# Fitting a minibinder to a bacterial SRPBCC domain

A surface built largely from loops poses a mixed chemical problem. Its exposed backbone offers hydrogen bonds, its nonpolar side chains favor burial, and its charged groups need water or a complementary partner. This bacterial SRPBCC domain-containing protein presented all three to a 65-residue minibinder made of an N-terminal loop and two helices.

Target sequence: MEMTTDTHQVLSEVGRFRIDYEVFINAPVERTFRALVEEPHLYWTHTWSENPHSIILEPRIGGRFFEQFDESGNGVLYGTVEMILPPYRLRYSGNVGMLKAVHFIFDLELEEKDGGTLLREVTLAAGDVSQKMIANMLAGSAEVYEGKLKALLEGGQA

Starting binder: DVMPTNIWALIDGPDQLRFAIRFLVEEVRELDPDFELDVDIEEIEDEEELEEIIDELRRRLRELR

All structures and outcomes here were computed rather than measured, and real binding may differ. Each step mutated the binder and was compared with the best design so far, which was replaced only by an improvement.

## Step 1: Ile7→Phe and Glu47→Asp

Loop residue Ile7 paired its backbone with target Thr47 and lay against Trp48 and Val96. Glu47, in the binder's second helix, formed a salt bridge with target Lys132. Predicted binding worsened, and no reliable complex emerged. The ring may have been too bulky, or the aspartate too short.

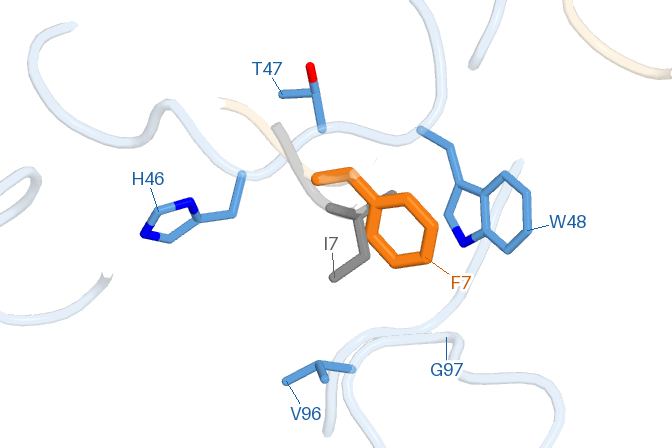
Ile7→Phe near Thr47, Trp48 and Val96, with the old side chain gray, the new one orange and target residues blue. The close-ups each come from a single predicted structure, whose polar contacts are dashed; the discussion ignores those that don't recur across predictions.

## Step 2: Phe19→Lys and Arg62→Met

Phe19, in the first helix, touched target Trp48 and Leu99; Arg62, in the second, paired with target Glu50. Modelled binding moved sharply downward, leaving the placement uncertain. Putting charge on a nonpolar patch and removing a salt bridge were both plausible costs.

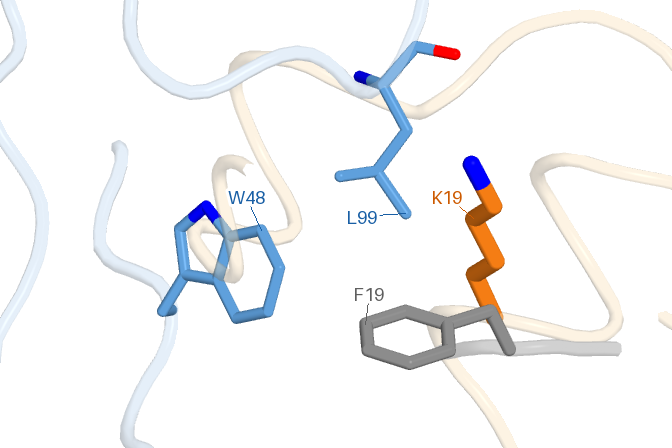
Phe19→Lys beside target Trp48 and Leu99, with the variant overlaid on the earlier pose.

## Step 3: Thr5→Ser and Ile11→Phe

In the loop, Thr5 hydrogen-bonded to target Thr45, His46 and Glu143, while Ile11 rested on Met98. The variant improved predicted binding and was carried forward. Ser5 retained the bonds to Glu143. Phe11 reached both Met98 and Trp48, and its backbone bonded to Lys132. Broader nonpolar coverage perhaps outweighed losses elsewhere, including the salt bridge from binder Glu47.

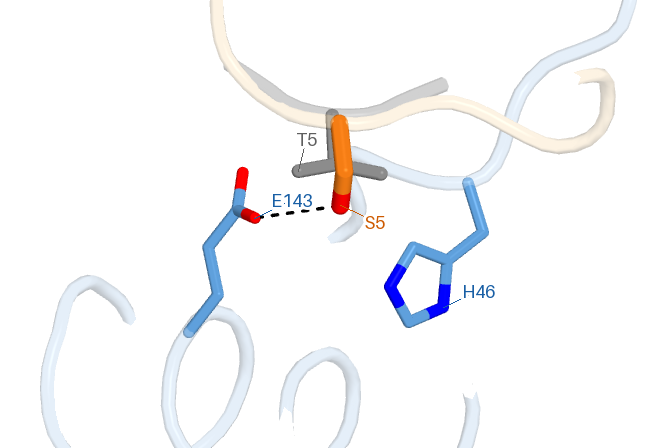
Thr5→Ser beside target His46 and Glu143.

## Step 4: Leu10→Glu and Arg65→Ser

Loop residue Leu10 nestled against target Met98, Asn136 and Met137, and the terminal Arg65 against Asn51. Computed binding worsened. Glu10 hydrogen-bonded to Asn136 but lost Met137, while Ser65 only grazed Asn51. A carboxylate was probably a poor neighbor for the methionines.

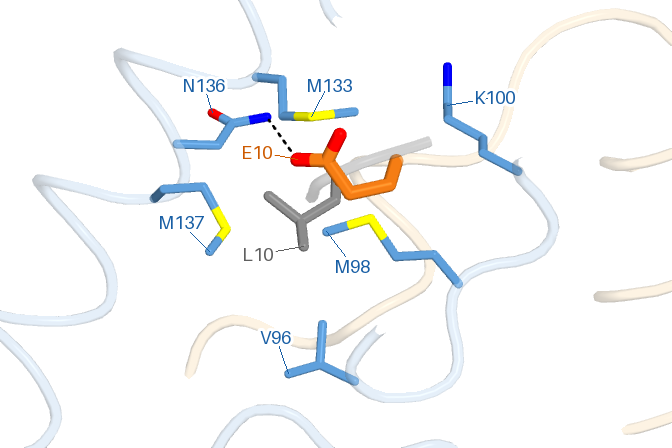
Leu10→Glu near target Met98, Asn136 and Met137.

## Step 5: Leu61→Ile and Arg65→Asp

Leu61, in the second helix, leaned on target Glu50, and Arg65 on Asn51. Modelled binding moved neither up nor down, so neither mutation was kept. Ile61 preserved its contact and Asp65 hydrogen-bonded to Asn51, suggesting that the tail did not need a positive charge.

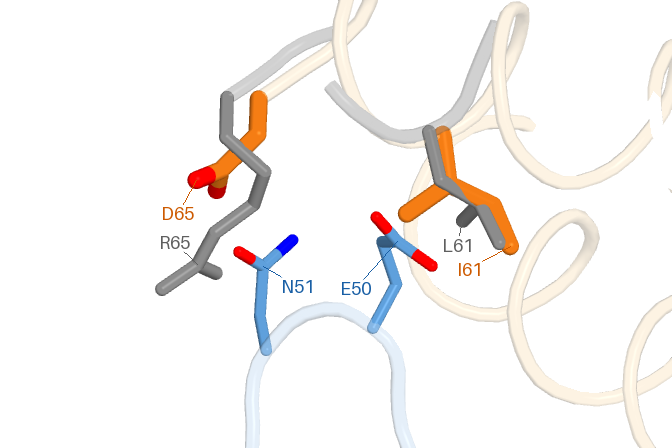
Leu61→Ile and Arg65→Asp beside target Glu50 and Asn51.

## Step 6: Ala9→Gly, Asp12→Arg, Glu27→Pro and Leu61→Val

In the loop, Ala9's backbone bonded to target Asn136, and Asp12 paired with Lys100 near Lys132. Helical Glu27 bonded to target Ser49, and Leu61 touched Glu50. The variant greatly reduced predicted binding, and no dependable arrangement remained. Arginine between lysines and proline within a helix were the likeliest liabilities.

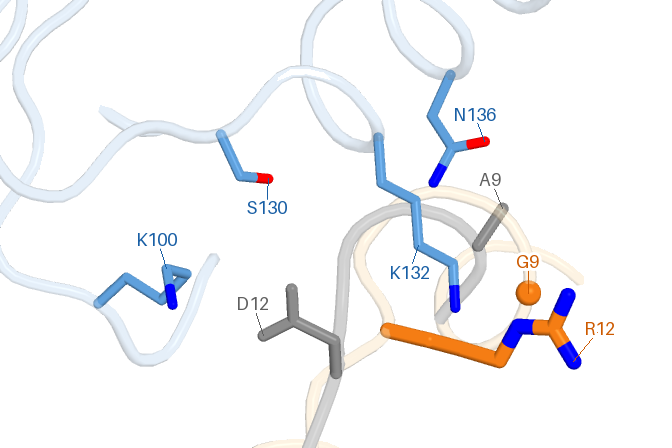
Asp12→Arg and Ala9→Gly near target Lys100, Lys132 and Asn136.

## Step 7: Ser5→Asn, Ala9→Asp, Glu51→Trp and Arg65→Gln

Ser5 bonded to target Glu143 and Ala9 to Asn136. Glu51, in the binder's second helix, paired with target Lys132, while Arg65 touched Asn51. Predicted binding worsened severely, with no trustworthy complex. Larger loop residues may have crowded the target's helix, although no single cause could be separated.

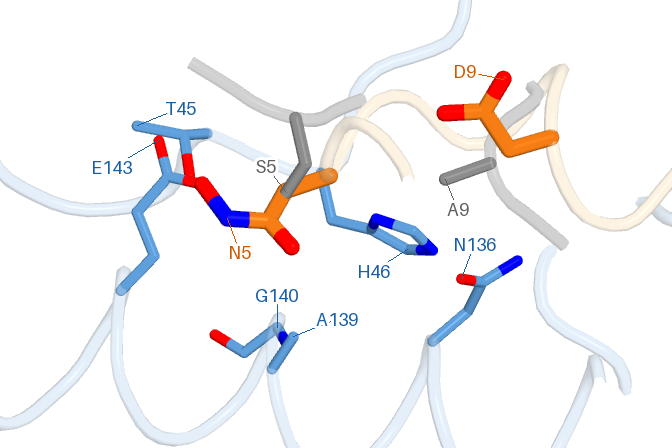
Ser5→Asn and Ala9→Asp near target Asn136 and Glu143.

## Step 8: Phe11→Ile and Phe19→Met

Both phenylalanines touched target Trp48, and Phe11 also covered Met98. Per the model, binding moved far downward and the binder's position became uncertain. Ile11 had served in the starting design, so withdrawing both rings from Trp48 together may have been the difficulty.

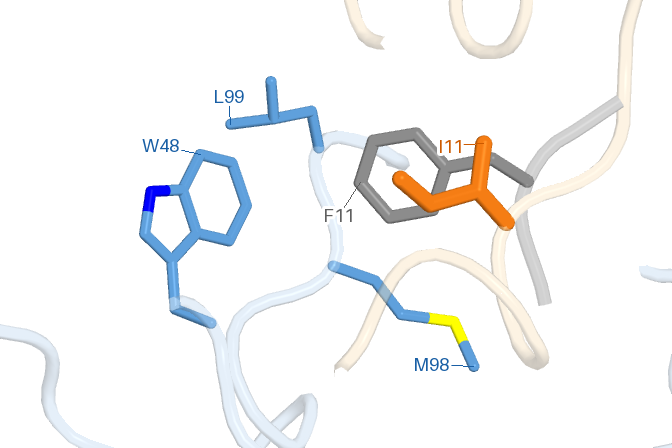
Phe11→Ile near target Trp48, Met98 and Leu99.

## Step 9: Ser5→Gln, Ile7→Gly, Leu10→Asn and Phe23→Trp

Ser5 engaged target Glu143, Ile7 lay along Thr47, and Leu10 met the methionines. Phe23, in the first helix, contacted target Trp48, Ser49 and Phe69. The variant cut predicted binding drastically and yielded no credible complex. Stripping nonpolar surface from positions 7 and 10 probably contributed.

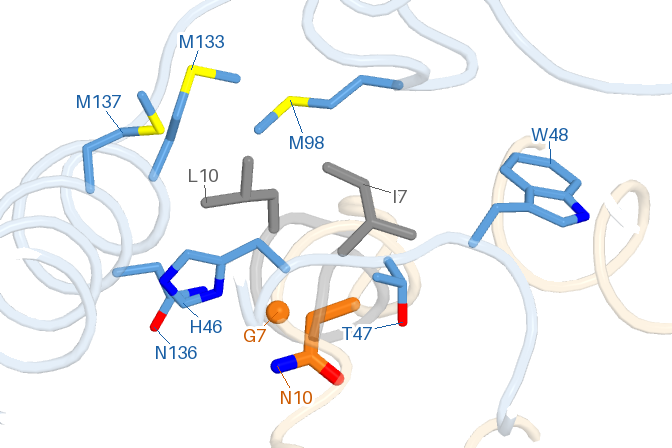
Leu10→Asn and Ile7→Gly near target Thr47, Trp48, Met98 and Met137.

## Step 10: Asp12→Glu and Arg58→Ala

Asp12 engaged target Lys100 and Ser130, while Arg58, in the second helix, formed a salt bridge with target Glu50. Computed binding worsened greatly, without a reliable placement. Glutamate preserved the charge, so its extra length or the missing arginine might have been responsible.

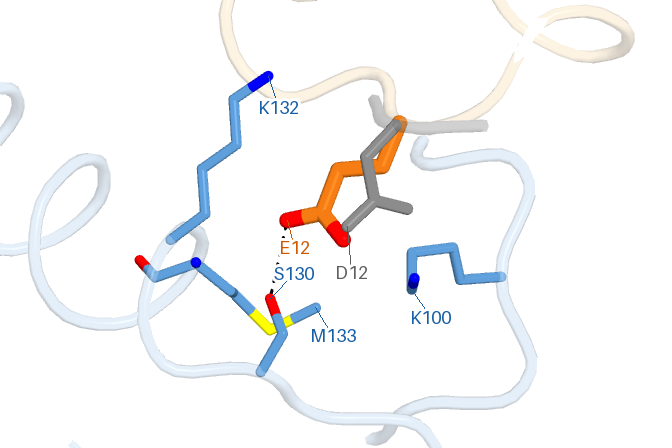
Asp12→Glu near target Lys100, Ser130 and Lys132.

## Step 11: Ser5→Lys and Ile7→Tyr

Ser5 bonded to target Glu143, and Ile7 fitted against Thr47, Trp48 and Val96. Modelled binding fell steeply, and the complex was poorly defined. Lysine could in principle have paired with Glu143, but this stretch may have lacked room for larger side chains.

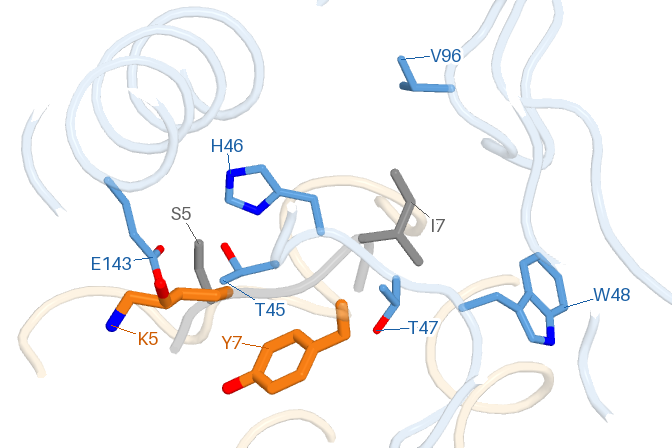
Ile7→Tyr and Ser5→Lys near target Thr47, Trp48, Val96 and Glu143.

## Step 12: Asn6→Ala and Glu51→Arg

Loop residue Asn6 only brushed the target around Thr45, while binder Glu51 paired with target Lys132. The variant did essentially nothing to predicted binding and was set aside. Ala6 made a backbone-to-backbone hydrogen bond with Thr45, but Arg51 brought positive charge near Lys132. These effects may have cancelled.

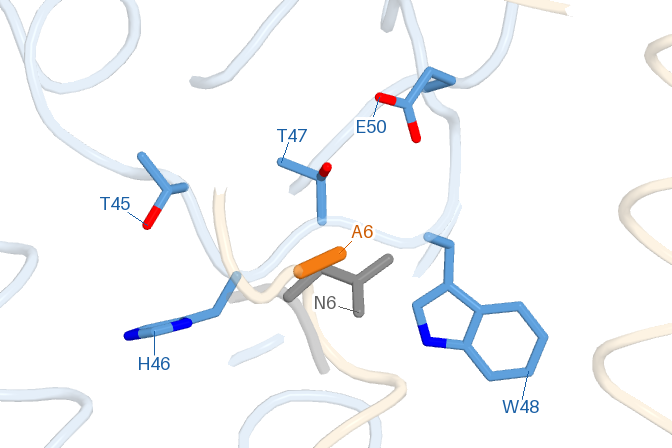
Asn6→Ala near target Thr45, His46 and Thr47.

## Step 13: Asn6→Gly, Trp8→Tyr, Leu10→Phe and Glu30→Lys

Asn6 made only glancing contact, Trp8 lay on target Trp48 and bonded to its backbone, and Leu10 touched Met98, Asn136 and Met137. Glu30, in the first helix, had no lasting partner. Predicted binding improved, and all four mutations were carried forward.

Gly6 paired with the backbone of target Thr45, Tyr8 preserved the tryptophan's interactions, Phe10 additionally reached His46, and Lys30 formed a salt bridge with Asp70. Binder Phe11 shifted from Met98 to Leu99. Backbone pairing, fuller packing and charge complementarity could each have helped.

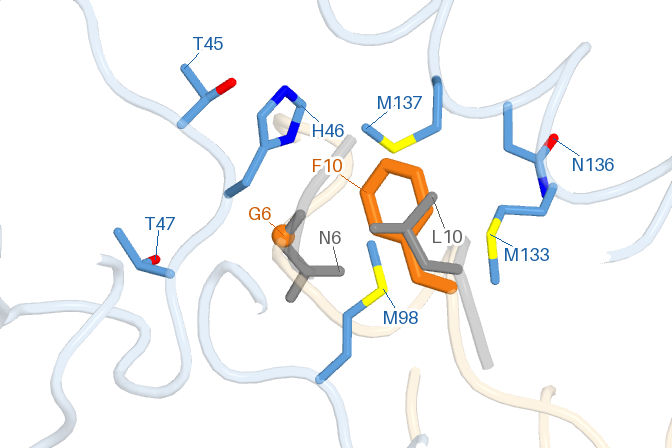
Leu10→Phe and Asn6→Gly near target Thr45, His46, Met98 and Met137.

## Step 14: Gly6→Ala and Leu24→His

Gly6 bonded to the backbone of target Thr45, and Leu24, in the first helix, skimmed Trp48. Modelled binding moved sharply downward, and the binder shifted. Ala6 touched His46 instead, His24 bonded to Trp48's backbone, and Ser5 lost bonds to His46 and Glu143. Because Ala6 had been tolerated in step 12, the histidine or the altered surroundings seemed likelier causes than alanine alone.

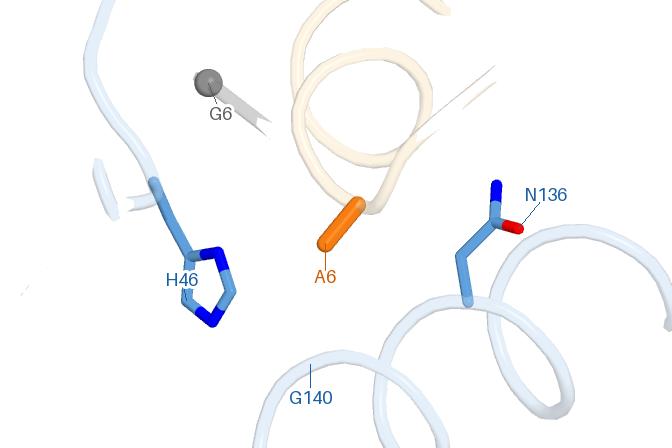
Gly6→Ala near target His46, Asn136 and Gly140, with the old binder overlaid on the new pose.

## Step 15: Phe10→Asp and Phe11→Tyr

Phe10 covered target His46, Met98, Asn136 and Met137, and Phe11 covered Trp48 and Leu99. The variant greatly reduced predicted binding, leaving no convincing complex. As in steps 4 and 9, a polar residue at position 10 probably suited the methionines poorly; the tyrosine's contribution remained unknown.

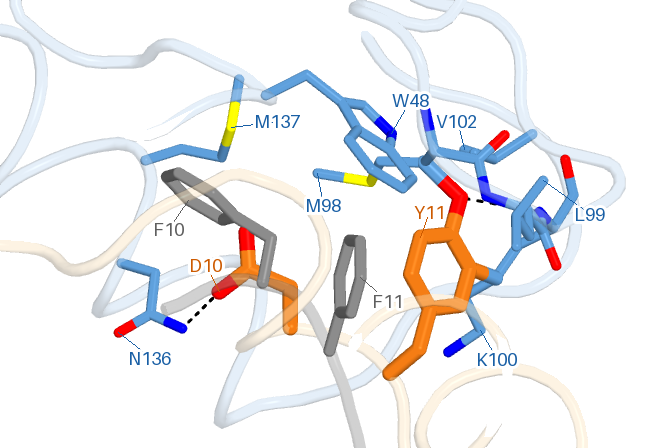
Phe10→Asp and Phe11→Tyr near target Trp48, Met98, Leu99 and Met137.

## Step 16: Gln16→Glu and Arg65→Phe

Gln16, in the first helix, touched target Leu99, and Arg65 hydrogen-bonded to Asn51. Computed binding improved, and both mutations were retained. Glu16 kept Leu99 and added a salt bridge to Lys100, while Phe65 lay against Glu50 and Asn51. The new charge pair was a plausible benefit, though the ring may have shared the credit.

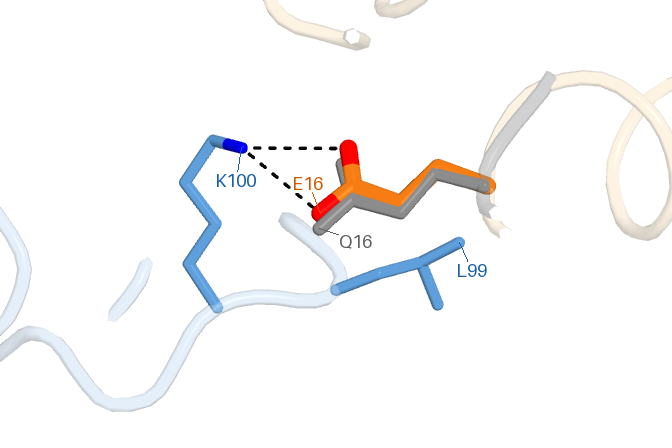
Gln16→Glu beside target Leu99 and Lys100.

## Step 17: Phe19→Tyr and Lys30→Arg

Phe19 touched target Trp48 and Leu99, and Lys30 paired with Asp70. Per the model, binding moved downward. Both replacements preserved those interactions, so the contacts did not explain the decline.

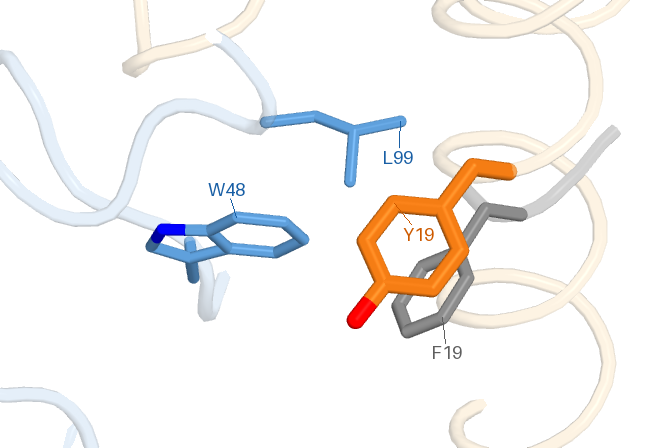
Phe19→Tyr beside target Trp48 and Leu99.

## Step 18: Phe19→Met and Ala20→Gly

Phe19 spanned target Trp48 and Leu99, while its helical neighbor Ala20 made no persistent contact. The variant improved predicted binding and was kept. Met19 touched only Leu99, Gly20 remained without a partner, and binder Phe23 gained contact with Ser49. Smaller residues perhaps let the helix settle differently. Unlike in step 8, Met19 now had Phe11 alongside it, among other differences.

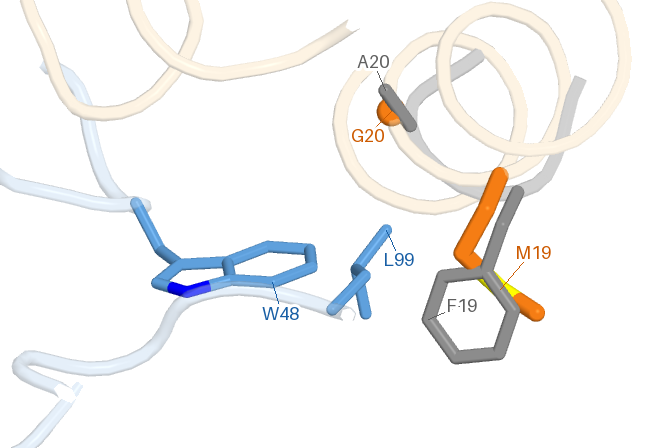
Phe19→Met and Ala20→Gly near target Trp48 and Leu99.

## The resulting design

The overall best combined steps 3, 13, 16 and 18. It was predicted to bind far better than the starting design, with a confidently modelled interface.

Final binder: DVMPSGIYAFFDGPDELRMGIRFLVEEVRKLDPDFELDVDIEEIEDEEELEEIIDELRRRLRELF

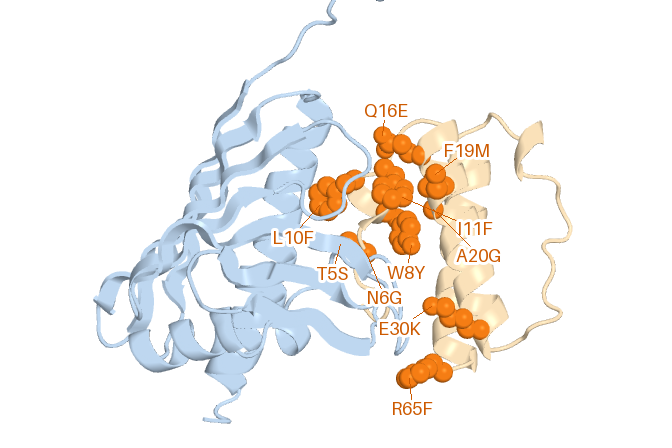
The final complex, with the target pale blue, the binder pale orange and side chains that differ from the start as orange spheres.

## What the target favors

The predictions favor a binder loop whose backbone pairs with target Thr45 and Thr47, with small residues at positions 5 and 6, including a serine that bonds to Glu143. They favor isoleucine at 7 and aromatic rings at 8, 10 and 11, covering target Trp48, Met98, Leu99 and Met137. In the first helix, methionine at 19 suits target Leu99, and phenylalanine at 23 suits Trp48 and Phe69.

Around this core, the favored charges are complementary: binder Asp12 and Glu16 for target Lys100, Lys30 for Asp70, and Arg58 and Arg62 for Glu50. The predictions discourage polar residues at 10, long side chains at 5, aromatic rings or glycine at 7, and lysine at 19. Since every step combined mutations, these preferences remain inferences.